The target is a Sel1 repeat family protein from Alphaproteobacteria, possibly one domain of a longer chain. Its binding site is largely helical and mixes aromatic and aliphatic side chains with charged ones.

Target sequence: MGLNNPPRPSEASIWYGKAAEAGLPQAQHNLGLLRAEGRGVRKDIILAYFWLKVSSQKLISSRKALNNLHKSQKFSKDQIRKINQLLRAYYYKN

The binder is a 113-residue nanobody (VHH), starting from this sequence: DVQLQASGGGSVQAGGSLRLSCVASQNNESFARLGWYRQVPGSQRERVALIFADLGAYAGSVEGRFTISRDNAKNSIYLQMNNLKPEDSAVYYCRAVYDKQYWGQGTQVTVSS

This is the structural model for those sequences.
């Protein structure tokens, strides 16, 4: 595994997303939280839920964060459909 | 069913640029897994670039030279290819995944030295 020497923020975001897409649970968890808060990335509650749902299969902290999101946020039918679409597409590799 | 139409290939000198386009028939694809792949005869298709969950990823051989992007209003994805090299010559295919995978018909890119 090689890392590019001091990347710009957008390049670091690409590397971070690579780890999450590759299935590293802590990266998925952290990306989910960033998306929920809009820190360094555009706030997106659908993507926040998606990443936390994926990482919650392995991390208790992700399950807790997901539960908190459910308490603070009401999801529409359309948002739920989009989350499910992402979940299906995530597991369709290659 | 989703249909993908790829275009923008052609012949260019090394160091040149091309922009590939791929138009999808379905308009709610912001959360699909979208990518560009390439293939030379006798080899397997290789992934060149990916968009998923608003993240982009690239093969190491094209990183810094190619940029994948999308325009959801036009149901389109693009591959901007800069500083092209002869080894980038291939048929380029767009791919979309949501319920199953869908492939475009391919567009030939030829880079001469």
């Amino acid at each position: 595994m090689g890392l590019n020497n001091p990347p710009r923020p957008s390049e670091a975001s690409i590397w971070y997303g690579k780890a999450a897409e590759a299935g590293l649970p802590q990266a998925q968890h952290n990306l989910g939280l960033l998306r929920a808060e809009g820190r360094g990335v555009r706030k997106d509650i659908i993507l926040a839920y998606f990443w936390l749902k994926v990482s919650s299969q392995k991390l208790i902290s992700s399950r807790k964060a997901l539960n908190n999101l459910h308490k603070s946020q009401k999801f529409s039918k359309d948002q739920i459909r989009k989350i499910n679409q992402l979940l299906r597409a995530y597991y369709y590799k290659n | 069913d989703v249909q993908l139409q790829a275009s923008g290939g052609g012949s260019v000198q090394a160091g040149g640029s091309l922009r590939l386009s791929c138009v999808a028939s379905q308009n709610n694809e912001s959360f699909a897994r979208l990518g560009w792949y390439r293939q030379v005869p006798g080899s397997q298709r290789e992934r060149v670039a990916l968009i998923f969950a608003d993240l982009g990823a690239y093969a190491g051989s094209v990183e810094g030279r190619f940029t994948i992007s999308r325009d959801n209003a036009k149901n389109s994805i693009y591959l901007q290819m800069n500083n092209l090299k002869p080894e980038d010559s291939a048929v380029y295919y767009c791919r979309a995944v949501y319920d199953k995978q869908y492939w475009g018909q391919g567009t030939q890119v030829t880079v001469s030295s």

Residues are numbered sequentially along each chain, not by an antibody scheme. All structures and binding outcomes here are computational predictions, and none is measured. Each round edits the incumbent, the best design so far.

At the start, the binder's CDR2 lies against target residues including L47, F50, W51 and Y90. CDR1 reaches target E21, K82 and L86, and CDR3 meets target Y92 and N94.

Round 1 makes R33Y/Y58R, and the short version is that binding is likely worse. Binder R33, in CDR1, forms a salt bridge with target E21 and a hydrogen bond to the A89 backbone, while binder Y58, in CDR2, has no steady contact. Tyrosine cannot keep the salt bridge, but the variant has no reliable pose, and neither edit can be singled out.

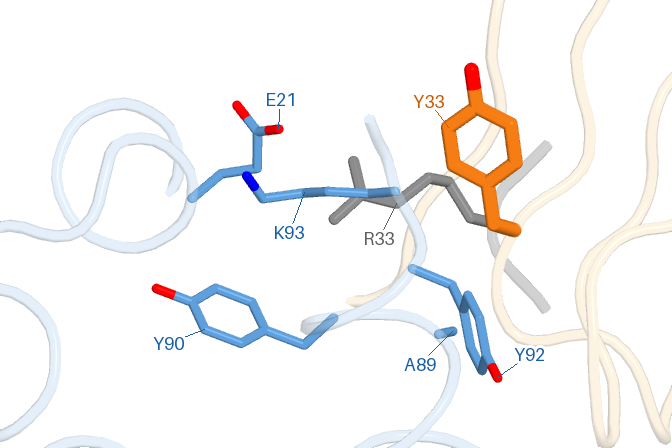
R33Y is shown near target E21, A89 and K93, with the old side chain gray, the new one orange and target residues blue. Here and below, any dashes link polar atoms that lie close in one sampled model; the text counts only contacts that most of the models share.

In round 2, R33Y/R95S greatly weakens the predicted association relative to the incumbent. Besides replacing R33, it removes the CDR3 arginine that rests on target N94 and hydrogen-bonds to its backbone. Serine is probably too short to do either, although no dependable pose emerges to confirm this.

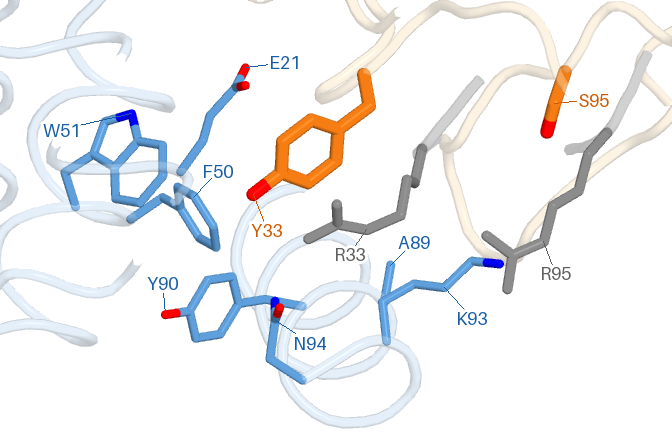
R33Y/R95S is shown with target E21, A89, K93 and N94.

Round 3 tests A53G, which the model says weakens the interface severely. The methyl group of binder A53, in CDR2, sits against target W51. Glycine removes it and makes the backbone more flexible, and either effect could explain why the variant cannot be placed with confidence.

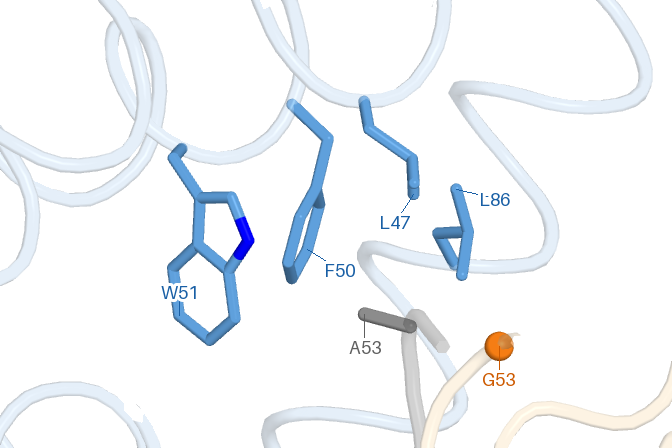
A53G, laid onto the earlier design's pose, is shown with target L47, F50, W51 and L86.

Round 4 puts R33I/Y98L on the binder, and predicted binding is about level with the incumbent. I33 trades the arginine's polar bonds for packing on target A89 and K93. In CDR3, L98 grazes target Q85, where tyrosine had no steady contact. The pose shifts: binder F31 leaves target L47, K82 and L86, binder F52 gains W51, and binder R47 bonds to N94 while nearing the like-charged K93. The salt bridge from position 33 thus appears replaceable.

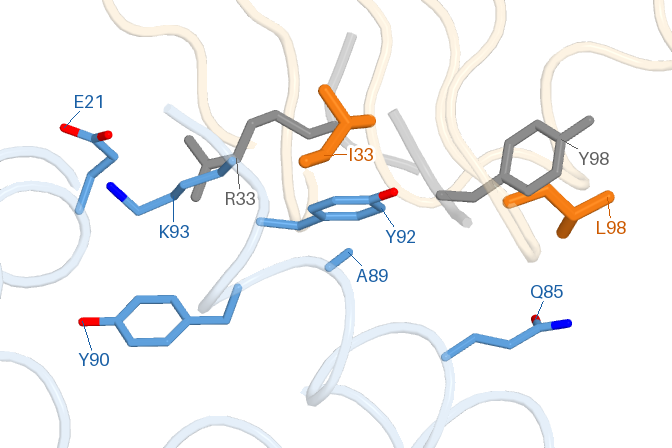
R33I/Y98L is shown with target E21, Q85, A89 and K93.

For V97M in round 5, the forecast is much worse binding. Binder V97, in CDR3, packs against target Y92. The longer, more flexible methionine may not fit the same space, but the variant gives no trustworthy pose to inspect.

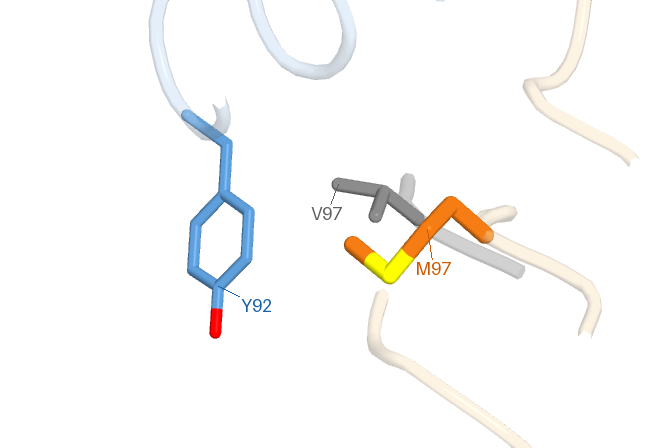
V97M is shown beside target Y92.

Relative to the incumbent, D54W in round 6 weakens the computed association. Binder D54, in CDR2, touches target L47 and lies near the like-charged D44. Tryptophan removes that repulsion, yet the complex becomes uncertain, perhaps because the ring is too bulky here.

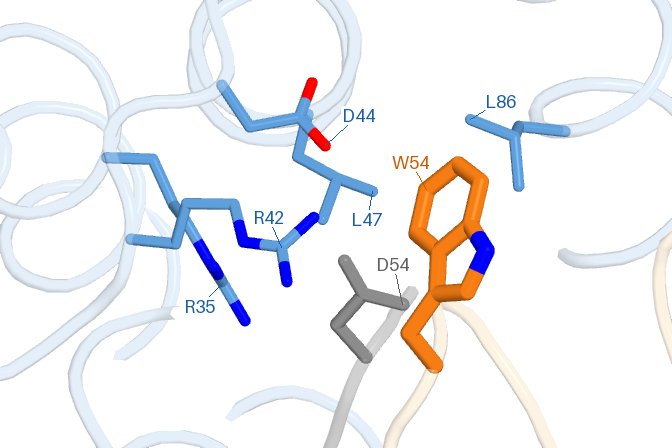
D54W is shown with target R35, R42, D44 and L47.

Round 7 tries V97L, and the modelled interface is far weaker. Leucine is as nonpolar as the valine that meets target Y92, but no convincing pose forms. Together with V97M, this suggests a need for a compact, beta-branched side chain.

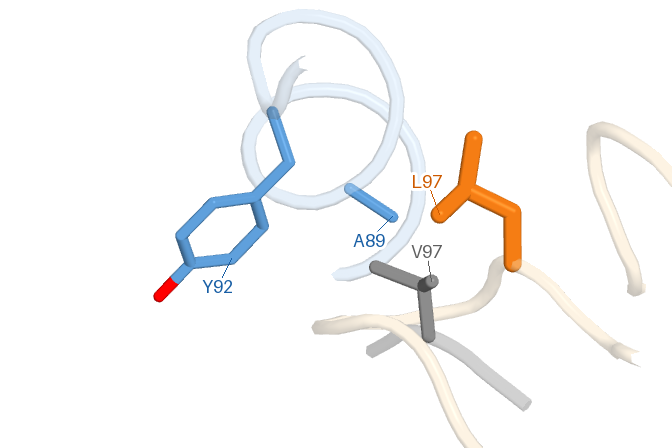
V97L is shown with target A89 and Y92.

With Q101Y on the binder in round 8, predicted binding drops sharply. Q101, in CDR3, also lies against target Y92. An added aromatic ring might crowd that contact, although the absence of a settled pose leaves the cause open.

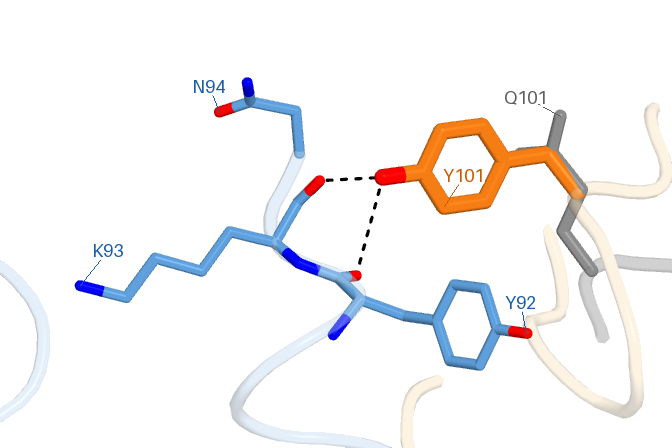
Q101Y is shown with target Y92, K93 and N94.

Round 9 makes A57F, and binding is likely better. Binder A57, in CDR2, has no steady contact, whereas phenylalanine reaches target G17, K18 and E21. Glycine's lack of a side chain plausibly lets the ring lie close to the helix, beside the aliphatic parts of the two charged residues.

Elsewhere, binder A32 gains target L86, F52 gains W51, and the A53 backbone bonds to target R35. Binder F31 loses target L47, K82 and L86. The A57F design becomes the incumbent.

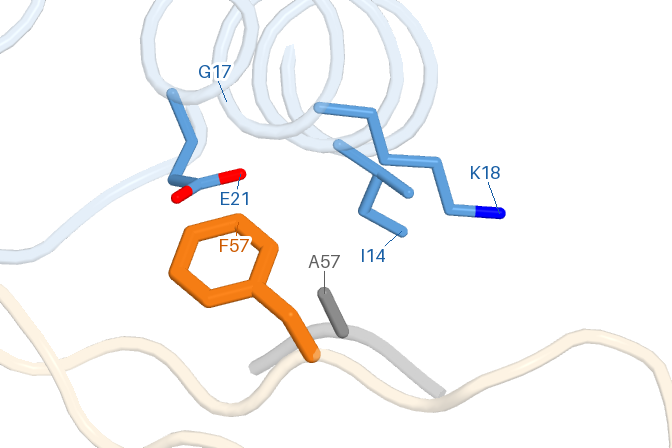
A57F is shown with target I14, G17, K18 and E21.

In round 10, A53G greatly weakens the predicted association relative to this new incumbent. G53 loses both the W51 packing and the backbone bond to target R35, and only brushes target R35 and L47. Binder F52 comes off A89 and Y90, and R33 loses its bond to A89. New contacts from binder Y37 to target N94 and binder L55 to target V41 do not compensate. The methyl group appears to help seat the whole loop.

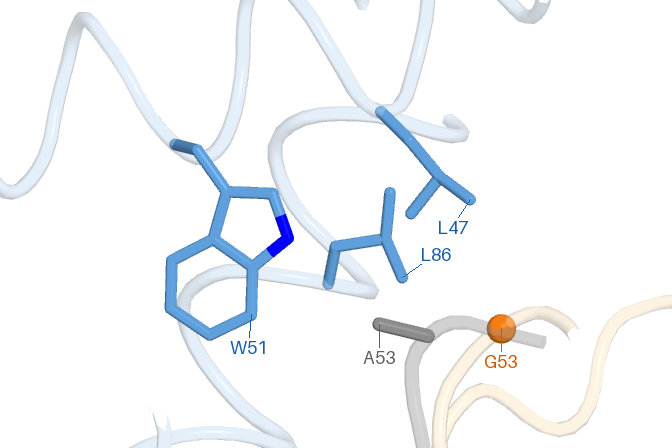
A53G is shown with target L47, W51 and L86.

Round 11 tests A53W, which the model says also weakens the interface severely. No credible pose remains. The space against target W51 that accommodates a methyl group probably cannot hold an indole ring.

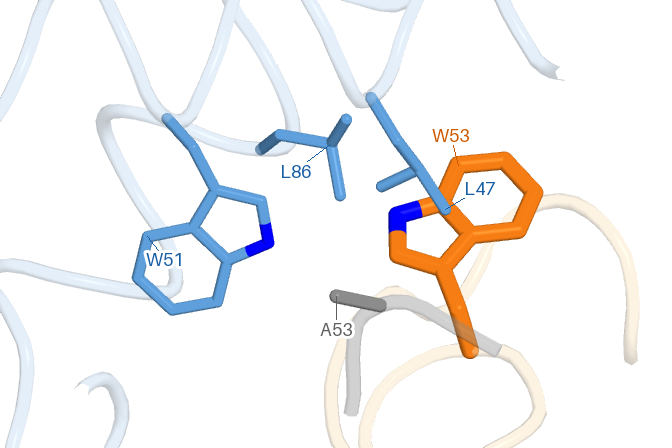
A53W is shown with target L47, W51 and L86.

Round 12 places L55M/Q101D on the binder, and predicted binding is essentially flat. In CDR2, L55 only skims target G17 and R35, whereas M55 packs on I14 and G17. D101 keeps the contact with target Y92, and binder R33 loses its bond to the A89 backbone. The edits may be individually neutral or may offset each other, and neither is kept.

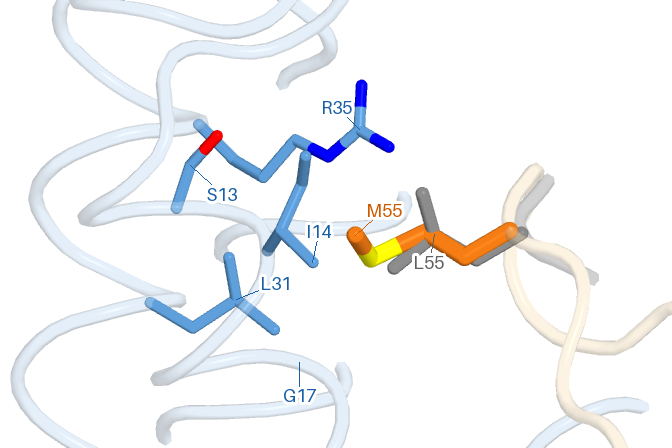
L55M is shown with target S13, I14, G17 and R35.

For R33L/K100Y in round 13, the forecast is better binding. L33 gives up the salt bridge to target E21 and the bond to A89, and packs on A89 and K93, a surface that plausibly suits an aliphatic side chain. In CDR3, K100 has marginal contact with target Y92, and Y100 has no steady contact.

Binder A32 gains target Q85, and framework Y37 bonds to the K93 backbone, while binder R47 nears the positive charge of K93. Binder L50 leaves E21, and the bond from A53 to target R35 disappears. Credit cannot be divided between the edits, and both carry forward.

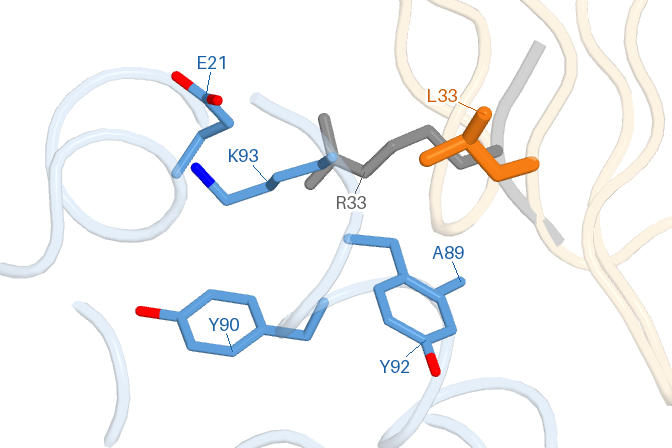
R33L is shown with target E21, A89, Y90 and K93.

Relative to the incumbent, A53L/D54G in round 14 greatly weakens the computed association. The pair enlarges the side chain facing target W51 and removes the aspartate near target D44 and L47, leaving no reliable pose. Crowding by leucine would fit the A53W result, but this round does not separate the two edits.

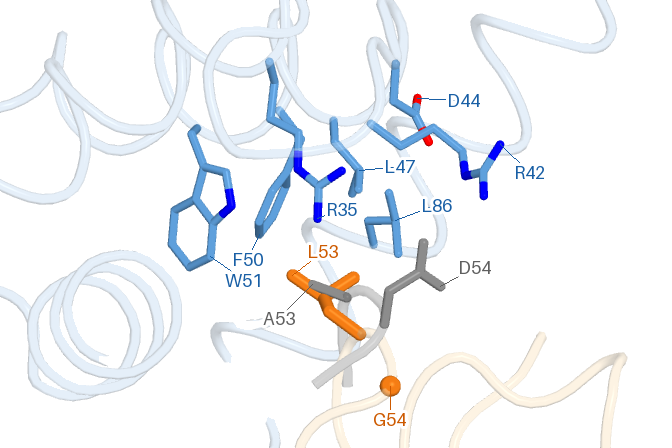
A53L/D54G is shown with target D44, L47, F50 and W51.

Round 15 tries L55M alone, and the modelled interface strengthens. Leucine makes only glancing contact with target G17, whereas methionine packs against it, probably because its unbranched chain reaches farther. The flat result in round 12 could reflect either Q101D or the different background. M55 joins the incumbent.

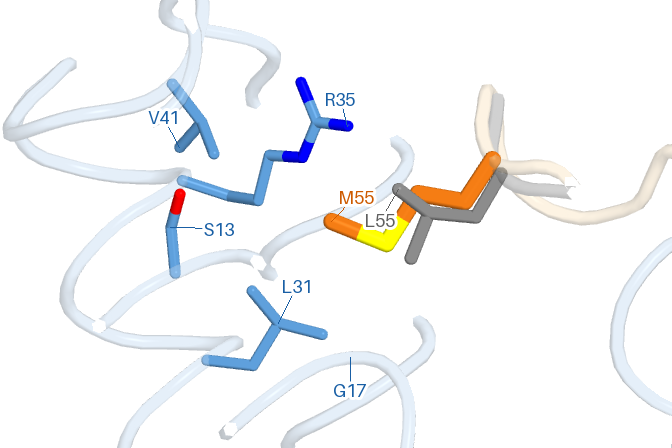
L55M is shown with target S13, G17, L31 and R35.

With A53S/R95K on the binder in round 16, predicted binding falls steeply. Serine brings a hydroxyl to the nonpolar contact with target W51. Lysine keeps the charge of R95 but lacks its guanidinium group, at a position that now packs on target Y92 and bonds to its backbone. Both edits look conservative, yet the pose is uncertain, and either could be responsible.

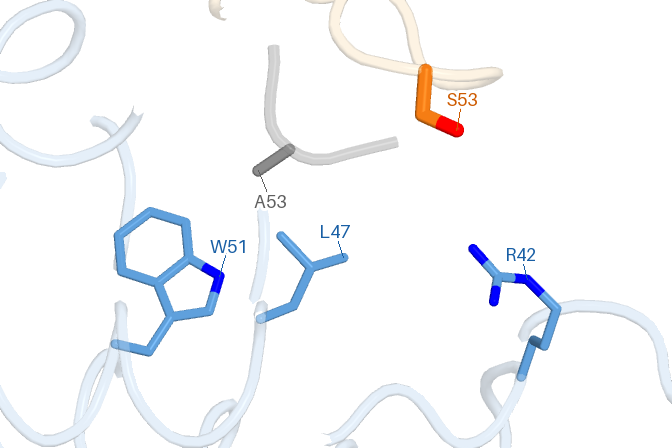
A53S, laid onto the earlier design's pose, is shown with target R42, L47 and W51.

Round 17 makes S30D, and there is likely no change in binding. Binder S30, in CDR1, lies at the fringe of target K82 and Q85, and aspartate merely grazes Q85. No salt bridge to K82 forms, and the incumbent keeps its serine.

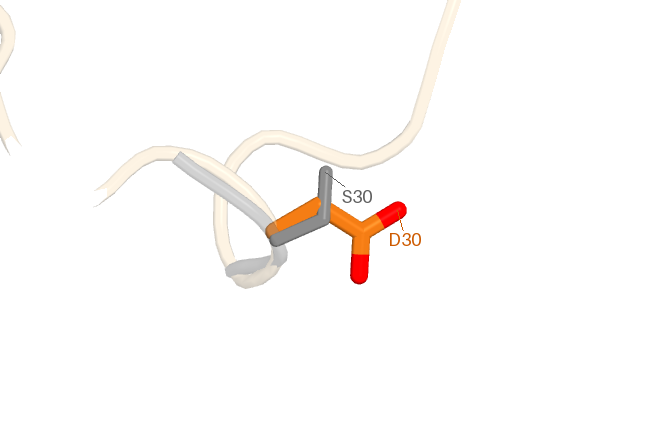
S30D is shown, with no target residue close enough to be drawn.

In round 18, L50V weakens the predicted association relative to the incumbent. Binder L50, in CDR2, packs on target K93, and the shorter valine has no steady contact. Binder L33 also loses A89, and binder R47 loses its hydrogen bond to N94. The length of leucine seems to support these neighbouring contacts.

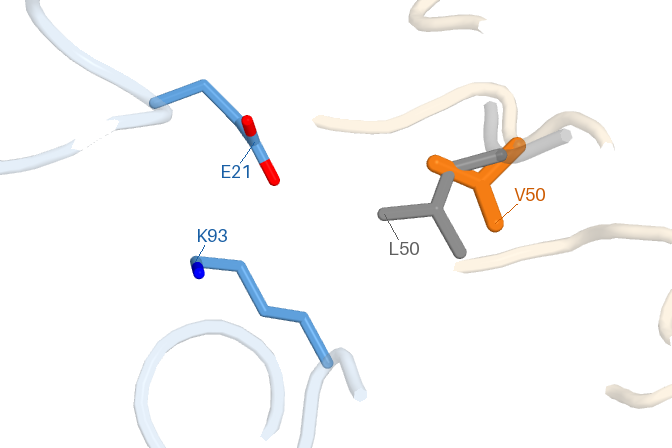
L50V is shown with target E21 and K93.

Round 19 tests D54G/Y98G, which the model says strengthens the interface. Binder D54 by now has a salt bridge with target R42, alongside its contact with L47 and its unfavorable proximity to D44. G54 gives up all three and lies lightly against target R35. Binder Y98 packs on Q85, whereas G98 only skims Q85 and R88.

Binder V97 moves from target Y92 to R88, and binder D99 gains a salt bridge with R81. Removing the tyrosine may let CDR3 resettle, and removing the aspartate may ease repulsion, but neither effect is isolated. Both edits are kept. The tolerance of G54 here also points to A53L as the likelier problem in round 14.

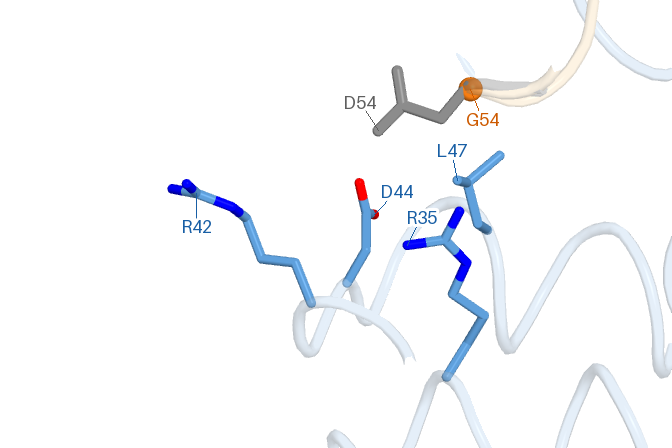
D54G is shown with target R35, R42, D44 and L47.

The best design overall carries R33L/D54G/L55M/A57F/Y98G/K100Y. It is predicted to bind far better than the starting nanobody, and its interface is modelled with confidence.

Final sequence: DVQLQASGGGSVQAGGSLRLSCVASQNNESFALLGWYRQVPGSQRERVALIFAGMGFYAGSVEGRFTISRDNAKNSIYLQMNNLKPEDSAVYYCRAVGDYQYWGQGTQVTVSS

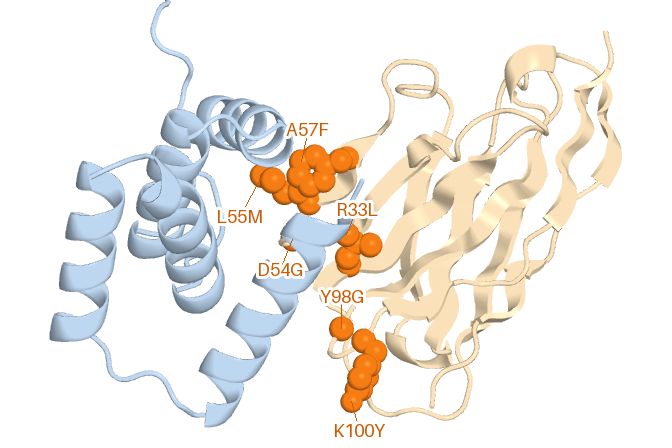
The final complex is shown with the target pale blue, the binder pale orange and side chains that differ from the start as orange spheres.

For this target, the predictions favor a closely fitted nonpolar core. Binder F52 covers target F50, W51, A89 and Y90, with alanine at binder position 53 against W51. Methionine at 55 and phenylalanine at 57 cover the helix around target G17. Leucines at binder positions 33 and 50 meet target K93, while binder A32 lies on Q85 and L86, and V97 on R88 and A89.

Polar contacts surround this core. Framework R47 and E63 form salt bridges with target E21 and K18, and binder D99 pairs with R81 and bonds to Q85 and R88. Binder Y37 and R95 bond to the backbones of target K93 and Y92. Glycines at binder positions 54 and 98 are favored as a pair.

The predictions argue against shrinking or enlarging binder A53, lengthening V97, shortening L50, or placing tryptophan at 54 or tyrosine at 101. Tyrosine at 33 and replacements of R95 also fare poorly, although they appear only alongside other edits.